The target is a bacterial DUF59 domain-containing protein.

Target sequence: MSEEKKSDAQEITVETVREALRAVMDPELHLDVITLGLIESIDLEAEPVDVKMLLTTPFCPYGPWLVQQVKDVAEHACGRAVKVEVLPKQWSPEMMEDPSLLGFF

Starting antibody Fv, with each chain numbered sequentially: VH: QVQLVQSGAEVKKPGSSVKVSCKASGGSQSPRGSSWVRQAPGQGLEWMGGINLYKGTTNYAQKFQGRVTITADESTSTAYMELSSLRSEDTAVYYCARYSYDPGHILEMRLVWGQGTLVTVSS VL: AIRMTQSPSSVSASVGDRVTITCRASQGIGNRLAWYQQKPGRAPKLLISTNYILQSGVPSRFSGGGSGRGFTLTISSLQLEDFATYYCQQKLDKNRTFGQGTKVEIK

Computed backbone of the complex, before any changes:
Amino acid sequence: MSEEKKSDAQEITVETVREALRAVMDPELHLDVITLGLIESIDLEAEPVDVKMLLTTPFCPYGPWLVQQVKDVAEHACGRAVKVEVLPKQWSPEMMEDPSLLGFF
Amino acid sequence: QVQLVQSGAEVKKPGSSVKVSCKASGGSQSPRGSSWVRQAPGQGLEWMGGINLYKGTTNYAQKFQGRVTITADESTSTAYMELSSLRSEDTAVYYCARYSYDPGHILEMRLVWGQGTLVTVSS
Amino acid sequence: AIRMTQSPSSVSASVGDRVTITCRASQGIGNRLAWYQQKPGRAPKLLISTNYILQSGVPSRFSGGGSGRGFTLTISSLQLEDFATYYCQQKLDKNRTFGQGTKVEIK
Repeated sequence: MSEEKKSDAQEITVETVREALRAVMDPELHLDVITLGLIESIDLEAEPVDVKMLLTTPFCPYGPWLVQQVKDVAEHACGRAVKVEVLPKQWSPEMMEDPSLLGFF
Repeated sequence: QVQLVQSGAEVKKPGSSVKVSCKASGGSQSPRGSSWVRQAPGQGLEWMGGINLYKGTTNYAQKFQGRVTITADESTSTAYMELSSLRSEDTAVYYCARYSYDPGHILEMRLVWGQGTLVTVSS
Repeated sequence: AIRMTQSPSSVSASVGDRVTITCRASQGIGNRLAWYQQKPGRAPKLLISTNYILQSGVPSRFSGGGSGRGFTLTISSLQLEDFATYYCQQKLDKNRTFGQGTKVEIK
């Protein structure tokens, strides 16, 4: 829960950044990085803002591009510099918001 | 490889409850969840709910909220669906579904179904 | 609640025909749509998820189309084993509503 003073009517929170990241689509699976459960954490207290994410497979050929899209969208959403780290953690479908979208339970 | 075996057919009286089991066997991985669908005779499919053991969550269709409970026992690889306050319109075949996939190859996943369990509700 | 309406209710076709089944949602559902095949006396089989993802072991003659509210399942060259009832399902909300089904009969 963070509050930032802005002259605009909007407050920047982890949730507002997560909602913005729904614009970042995995090009193979046709689902966004939030729906897929690829965004592990967003730390707005860090400078630069720290975003930790996963990739659906090791050595994903779209990995560097997807990371850059996450960085760019998160920076636009929060108005601050963002650092993105790809975690070595193995993604699994149970991490999705709704695994049934890909045919899982 | 993975096979799902459901408990046998049941005949129930109105107002009672039924608990259908769905045991997974033969796979290299324990499924981390299940989904349940029913089909009344001569009718279409109806989604009831599901459980995600990784997230620890259940979701139920509004129609069944308050009457359905879906649980799982990972140690026996068995999922359960319990439907209470049975009515004649609950007469249906009840299916469980669970996932089978090869880690790292998510596009090779497939949804595996149990054989179905006929539950007949009559006085 | 989101209603899913399939058309036609049934279709008779010959082996080799192109068959198209339509599913319409009462509101926009994006790509949150799945297609199932069910043969008499058997459990359903998931064919397509997220309108695009053909499930493992499903023949390439099956494809999904459309978006938003209007969706199609196409069988490009009907085979004898494709005699079945087909259901769409929306997965946007927790009701996960199925359409009423379309029966495909082989002439």

All structures and binding outcomes here come from computed predictions, and none has been measured.

Q: What happens with heavy N52T and light R32K? Heavy Asn52, in CDR-H2, hydrogen-bonds to the backbone of target Glu94 and rests against target Phe105. Light Arg32, in CDR-L1, hydrogen-bonds to target Thr35 and lies against target Leu101.

A: Predicted affinity decreases sharply, so the starting design remains the parent sequence. The candidate has no reliable docked position from which to read contacts. Threonine is branched and lacks asparagine's amide, while lysine keeps arginine's charge but offers fewer ways to hydrogen-bond. Either difference could matter.

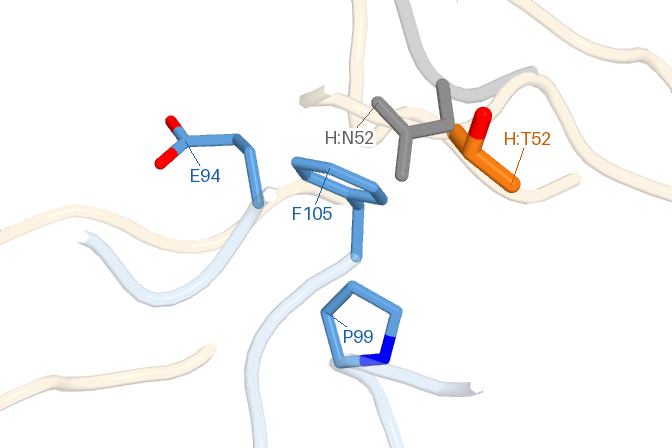
Heavy N52T is overlaid on the parent's pose near target Glu94, Pro99 and Phe105, with the old side chain gray, the new one orange and target residues blue. Throughout, dashed lines are the polar contacts of just the one model drawn; the text counts only contacts that most of the models share.

Q: How does the antibody respond to heavy G33R and S34I? Both original residues sit in CDR-H1 and only graze target Phe105.

A: This candidate is expected to be a much weaker binder, and both mutations are dropped. The prediction cannot place it with confidence. Two small residues become large at once, which may crowd the interface or reshape the loop.

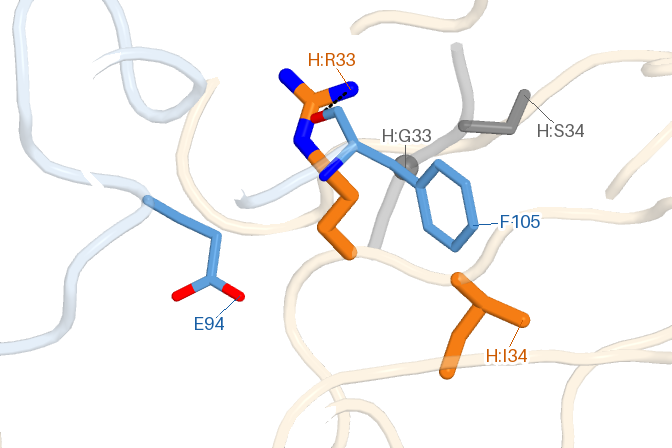
Heavy G33R and S34I are shown with target Glu94 and Phe105.

Q: What about heavy N52Q, Y54M and K55F, all in CDR-H2? Heavy Asn52 makes the backbone hydrogen bond to target Glu94, heavy Tyr54 leans on target Glu94 and Met95, and heavy Lys55 also meets that methionine.

A: Predicted affinity decreases, and the parent sequence stays. Again the binding geometry is uncertain. The loop loses a hydroxyl and a positive charge beside an acidic stretch of the target, and its amide moves one carbon farther out. Any of these could contribute.

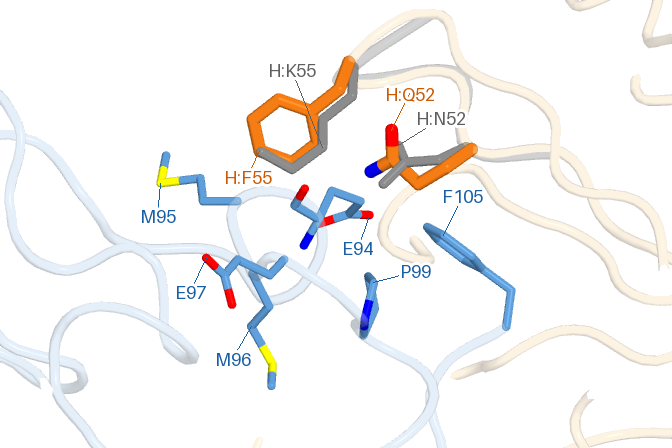
Heavy N52Q and K55F are overlaid on the parent's pose beside target Glu94, Met95, Met96 and Glu97.

Q: What is the effect of heavy Y99P with light I53R? Heavy Tyr99, in CDR-H3, contacts target Phe104 and Phe105. Light Ile53, in CDR-L2, skims target Glu28, Leu29, His30 and Leu102.

A: Predicted affinity is essentially unchanged, and neither mutation is kept. Heavy Pro99 still meets both phenylalanines, light Arg53 only brushes target Leu29 and Leu102, and heavy Met109 picks up target Gly103. Proline's small nonpolar ring seems able to stand in for tyrosine here.

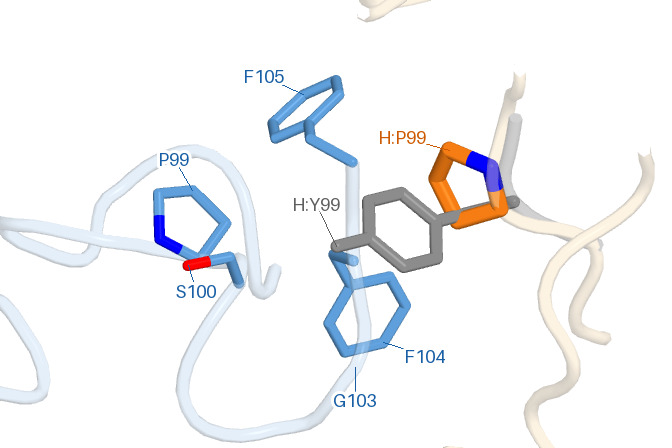
Heavy Y99P appears with target Gly103, Phe104 and Phe105.

Q: What does the charge reversal light K91E do? Light Lys91, in CDR-L3, hydrogen-bonds to the backbone of target Ser100 and lies along target Ser100 and Leu101.

A: The candidate is expected to be a stronger binder and becomes the parent sequence. Light Glu91 makes only faint contact with target Ser100, but the antibody shifts on the target. Heavy Trp47 reaches target Phe105, and heavy Lys55 hydrogen-bonds to the backbone of target Met96 and Glu97. In exchange, heavy Tyr99 leaves target Phe105, light Thr50 leaves target Leu31, and light Arg96 loses its salt bridge to target Asp98. The benefit probably comes from the new seating as a whole, since the glutamate itself does so little at the interface.

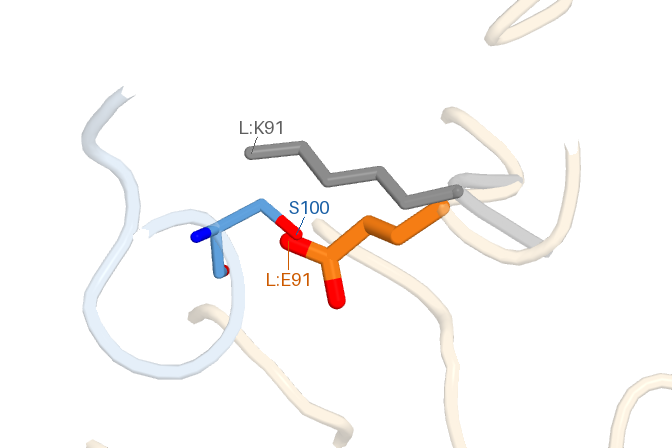
Light K91E is shown near target Ser100, with the earlier antibody superimposed on the new pose.

Q: How do heavy G33L, G104F and I106V fare together? In the current pose, the backbone of heavy Gly33 hydrogen-bonds to target Glu94. In CDR-H3, heavy Gly104 grazes target Thr57, and heavy Ile106 sits against target Leu29 and Trp91.

A: Predicted affinity increases, and all three enter the parent sequence. Heavy Leu33 nestles against target Pro93, Glu94, Pro99 and Phe104, while heavy Phe104 meets target Pro58. Heavy Val106 keeps target Leu29 but lets go of Trp91. Light Arg96 recovers its salt bridge to target Asp98, and light Ile53 loses contact with target Leu102. Prolines make good surfaces for aliphatic and aromatic side chains, so filling the space beside the two glycines is a plausible explanation, although no mutation can be credited alone.

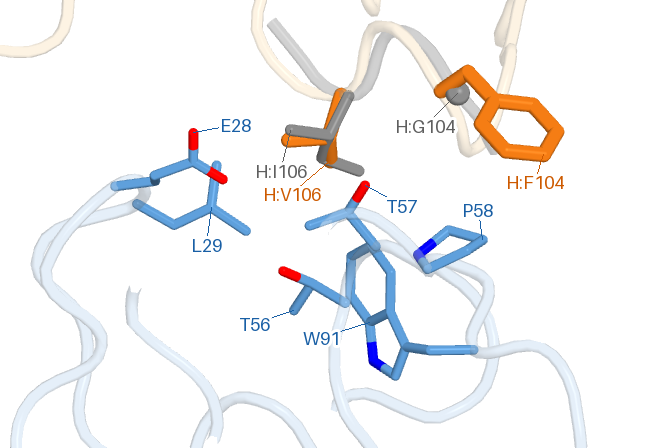
Heavy I106V and G104F are drawn with target Leu29, Thr57, Pro58 and Trp91.

Q: What happens when heavy Y99P is paired with heavy L53S? Heavy Tyr99 now contacts target Pro93, Glu94 and Phe104 and hydrogen-bonds to that glutamate. Heavy Leu53, in CDR-H2, has no lasting contact with the target.

A: The candidate is expected to bind about as well as the parent sequence, which is retained. Heavy Pro99 keeps target Pro93 and Phe104 but gives up Glu94, and heavy Ser53 stays out of the interface. Heavy Lys55 gains target Met95, while the bridge from light Arg96 to target Asp98 disappears. The tyrosine's hydrogen bond appears dispensable, at least in this combination.

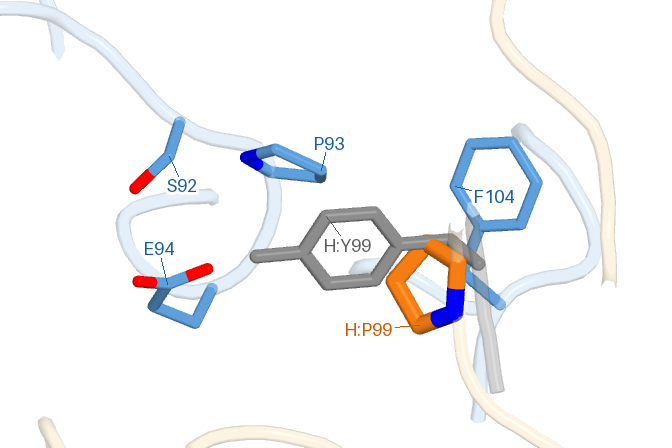
Heavy Y99P is shown among target Ser92, Pro93, Glu94 and Phe104.

Q: What comes of heavy Y101L and light N95D? Heavy Tyr101, in CDR-H3, hydrogen-bonds to the backbone of target Thr56 and Trp91 and lies across target Trp91, Ser92 and Pro93. Light Asn95, in CDR-L3, makes no consistent target contact.

A: The result is expected to be a stronger binder, and both mutations are carried forward. Heavy Leu101 touches only target Ser92, and light Asp95 still has no steady partner. Heavy Val106 moves from target Leu29 to Trp91, and heavy Asn52 settles against target Glu94. The smaller leucine may leave room for its neighbors to fit, but the contacts do not clearly explain the gain.

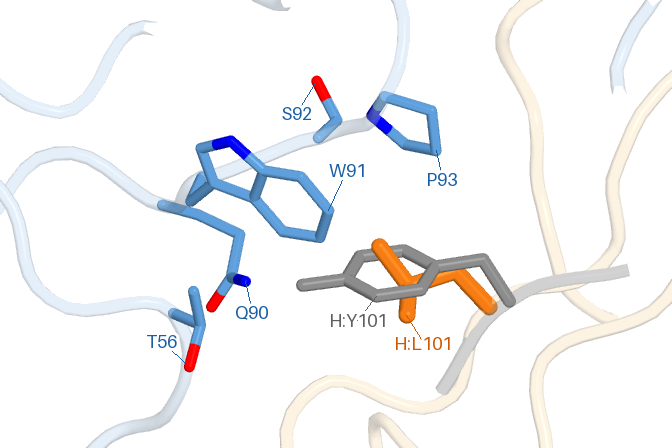
Heavy Y101L is pictured with target Thr56, Trp91, Ser92 and Pro93.

Q: What follows from heavy L33R and I51N? Heavy Leu33 rests on target Pro93, Glu94 and Pro99, while heavy Ile51, in CDR-H2, has no regular contact with the target.

A: There is a large decrease in predicted affinity, and the parent sequence stands. No dependable pose emerges. Both candidates with arginine at heavy 33 have now fared this way, which suggests that a long, charged side chain suits this proline-lined spot poorly, despite the nearby glutamate. Each had a second mutation, however, and asparagine at heavy 51 could disturb the antibody's own packing.

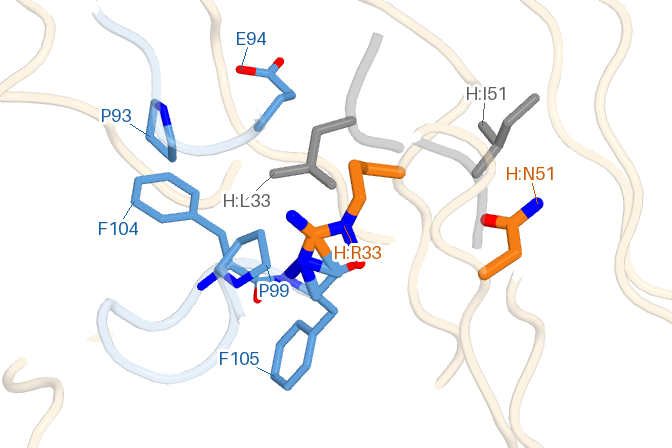
Heavy L33R and I51N appear with target Pro93, Glu94, Pro99 and Phe104.

Q: What does heavy V106N do on its own? Heavy Val106 currently sits against target Thr57 and Trp91.

A: It is expected to make a much weaker binder and is discarded. Heavy Asn106 keeps target Thr57 but loses Trp91. The two side chains are similar in size, so polarity is the likely cause: an amide gives up water to enter this site and is a poorer partner for the tryptophan ring.

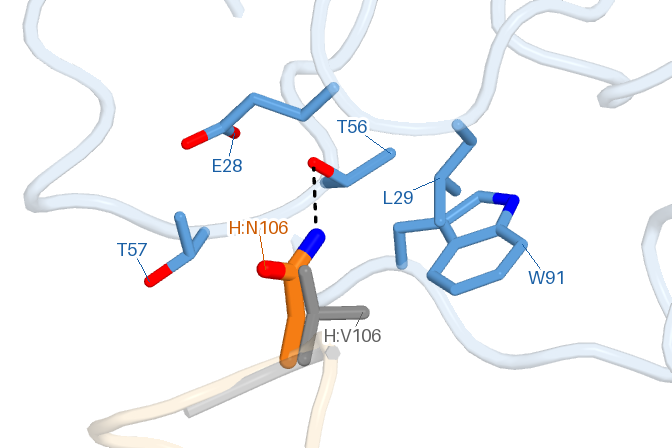
Heavy V106N is shown with target Leu29, Thr56, Thr57 and Trp91.

Q: How do heavy Y99W and P103Y change things? Heavy Tyr99 contacts target Pro93 and Phe104 and hydrogen-bonds to target Glu94. Heavy Pro103, also in CDR-H3, lies against target Gln90.

A: Predicted affinity decreases steeply, and neither is adopted. Heavy Trp99 retains only target Phe104. Heavy Tyr103 reaches target Pro58 and Phe59, while heavy Phe104 loses Pro58 and heavy Val106 regains target Leu29. The tyrosine seems to displace its neighbor, and removing proline may loosen the loop. Tryptophan could also be too bulky for a position that has tolerated proline.

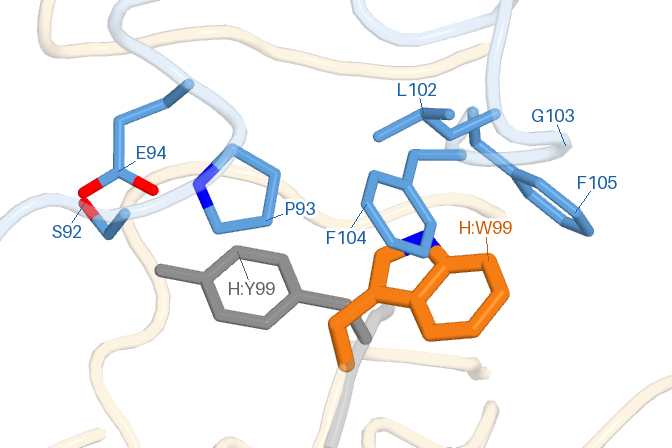
Heavy Y99W is drawn beside target Pro93, Glu94, Phe104 and Phe105.

Q: What about heavy V106I with light I53R? Heavy Val106 touches target Thr57 and Trp91, while light Ile53 just brushes target Leu101.

A: Predicted affinity increases, making this the parent sequence. Heavy Ile106, the starting residue restored, contacts target Thr56 and Trp91. Light Arg53 hydrogen-bonds to the backbone of target Leu29 and Leu101 and lies along target Leu102. Light Thr50 trades its backbone hydrogen bond to target Leu101 for a packing contact. Arginine made no such bonds in the earlier candidate, so the shifted pose may have brought these carbonyls within reach. Isoleucine's extra carbon may help too, and the two effects cannot be separated.

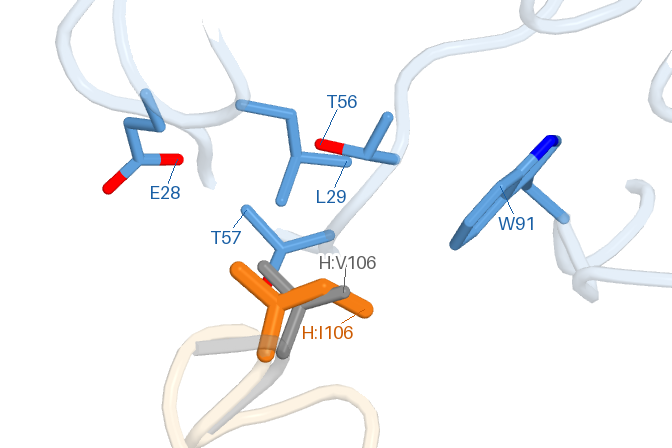
Heavy V106I is shown next to target Leu29, Thr56, Thr57 and Trp91.

Q: What is the effect of heavy M109V? Heavy Met109, in CDR-H3, contacts both target Trp91 and target Phe104.

A: This candidate is expected to be a weaker binder, so methionine stays. Heavy Val109 holds on to target Phe104 but loses Trp91. Valine is hydrophobic too, but it probably lacks the length and flexibility to reach both rings.

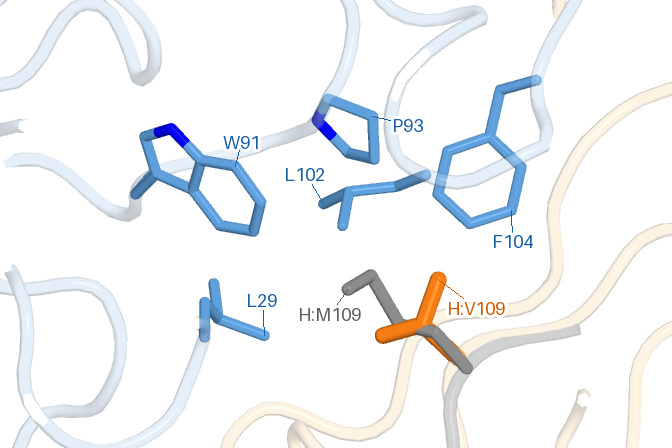
Heavy M109V is pictured with target Trp91, Pro93 and Phe104.

Q: How does the pair heavy R32K and Y54I fare? Heavy Arg32, in CDR-H1, lies against target Glu94 and forms a salt bridge with it. Heavy Tyr54 hydrogen-bonds to target Lys89 and covers target Glu94 and Met95.

A: A large decrease in predicted affinity leaves the parent sequence in place. The candidate cannot be docked convincingly. Lysine lacks arginine's flat, multipronged end, and isoleucine has neither tyrosine's ring nor its hydroxyl. Both mutations may loosen the hold around target Glu94.

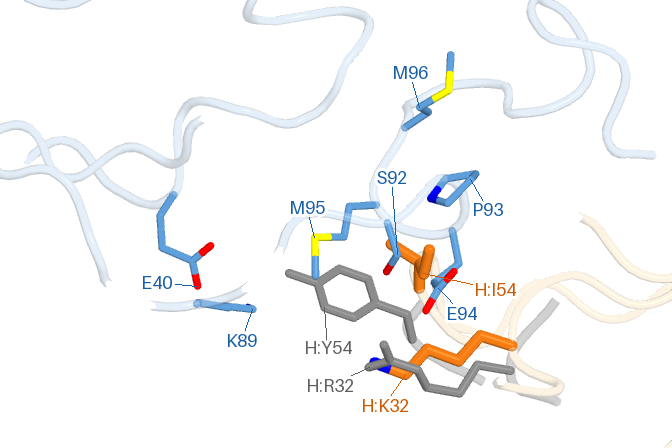
Heavy Y54I and R32K are overlaid on the parent's pose near target Lys89, Glu94 and Met95.

Q: What happens with heavy N52H and light R53W? Heavy Asn52 touches target Glu94 and hydrogen-bonds to its backbone. Light Arg53 bonds to the backbone of target Leu29 and Leu101 and rests on target Leu102.

A: The candidate is expected to be a far weaker binder, and both mutations are set aside. Its position on the target is unresolved. Tryptophan is unlikely to bridge two backbone carbonyls as arginine does, and histidine is bulkier and stiffer than asparagine, so either could be responsible.

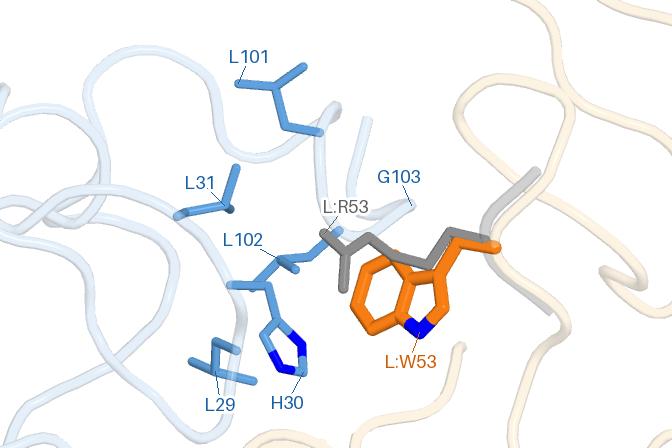
Light R53W is overlaid on the parent's pose beside target Leu29, His30, Leu101 and Leu102.

The best design overall is the parent sequence reached with heavy V106I and light I53R. It differs from the start by heavy G33L, Y101L and G104F and light I53R, K91E and N95D. Its interface is predicted with confidence, and it is expected to be a much stronger binder than the starting antibody.

Final sequence: VH: QVQLVQSGAEVKKPGSSVKVSCKASGGSQSPRLSSWVRQAPGQGLEWMGGINLYKGTTNYAQKFQGRVTITADESTSTAYMELSSLRSEDTAVYYCARYSLDPFHILEMRLVWGQGTLVTVSS VL: AIRMTQSPSSVSASVGDRVTITCRASQGIGNRLAWYQQKPGRAPKLLISTNYRLQSGVPSRFSGGGSGRGFTLTISSLQLEDFATYYCQQELDKDRTFGQGTKVEIK

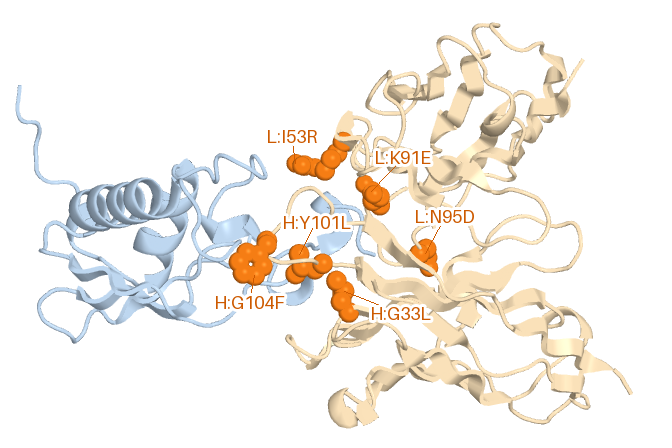
The whole final complex is shown with the target pale blue, the antibody pale orange and the side chains that differ from the start as orange spheres.

For this target, the predictions favor nonpolar side chains against its aromatic rings and prolines. The clearest evidence is at target Trp91, where single mutations point to a hydrophobic residue at heavy 106 and a long, flexible one such as methionine at heavy 109. Heavy Leu33 covers target Pro93 and Pro99, and heavy Phe104 covers target Pro58 and Phe59, though these two were only introduced together. Heavy Trp47, Leu111 and Trp113 and light Tyr36 surround target Phe105, but were never varied.

Polar contacts complete the modelled interface. Heavy Arg32, Asn52 and Tyr54 gather around target Glu94, light Arg32 and Arg96 pair with target Asp98, and light Arg53 reaches the backbone of target Leu29 and Leu101. Glutamate is favored over lysine at light 91, apparently through its effect on the pose. Heavy 99 accepts tyrosine or proline, and heavy 101 can be as small as leucine.

The predictions argue most directly against asparagine at heavy 106 and valine at heavy 109. On evidence from combined mutations, they also discourage arginine at heavy 33, added aromatic bulk at heavy 99 and 103, and replacing heavy Asn52, heavy Tyr54 or the arginines at heavy 32, light 32 and light 53.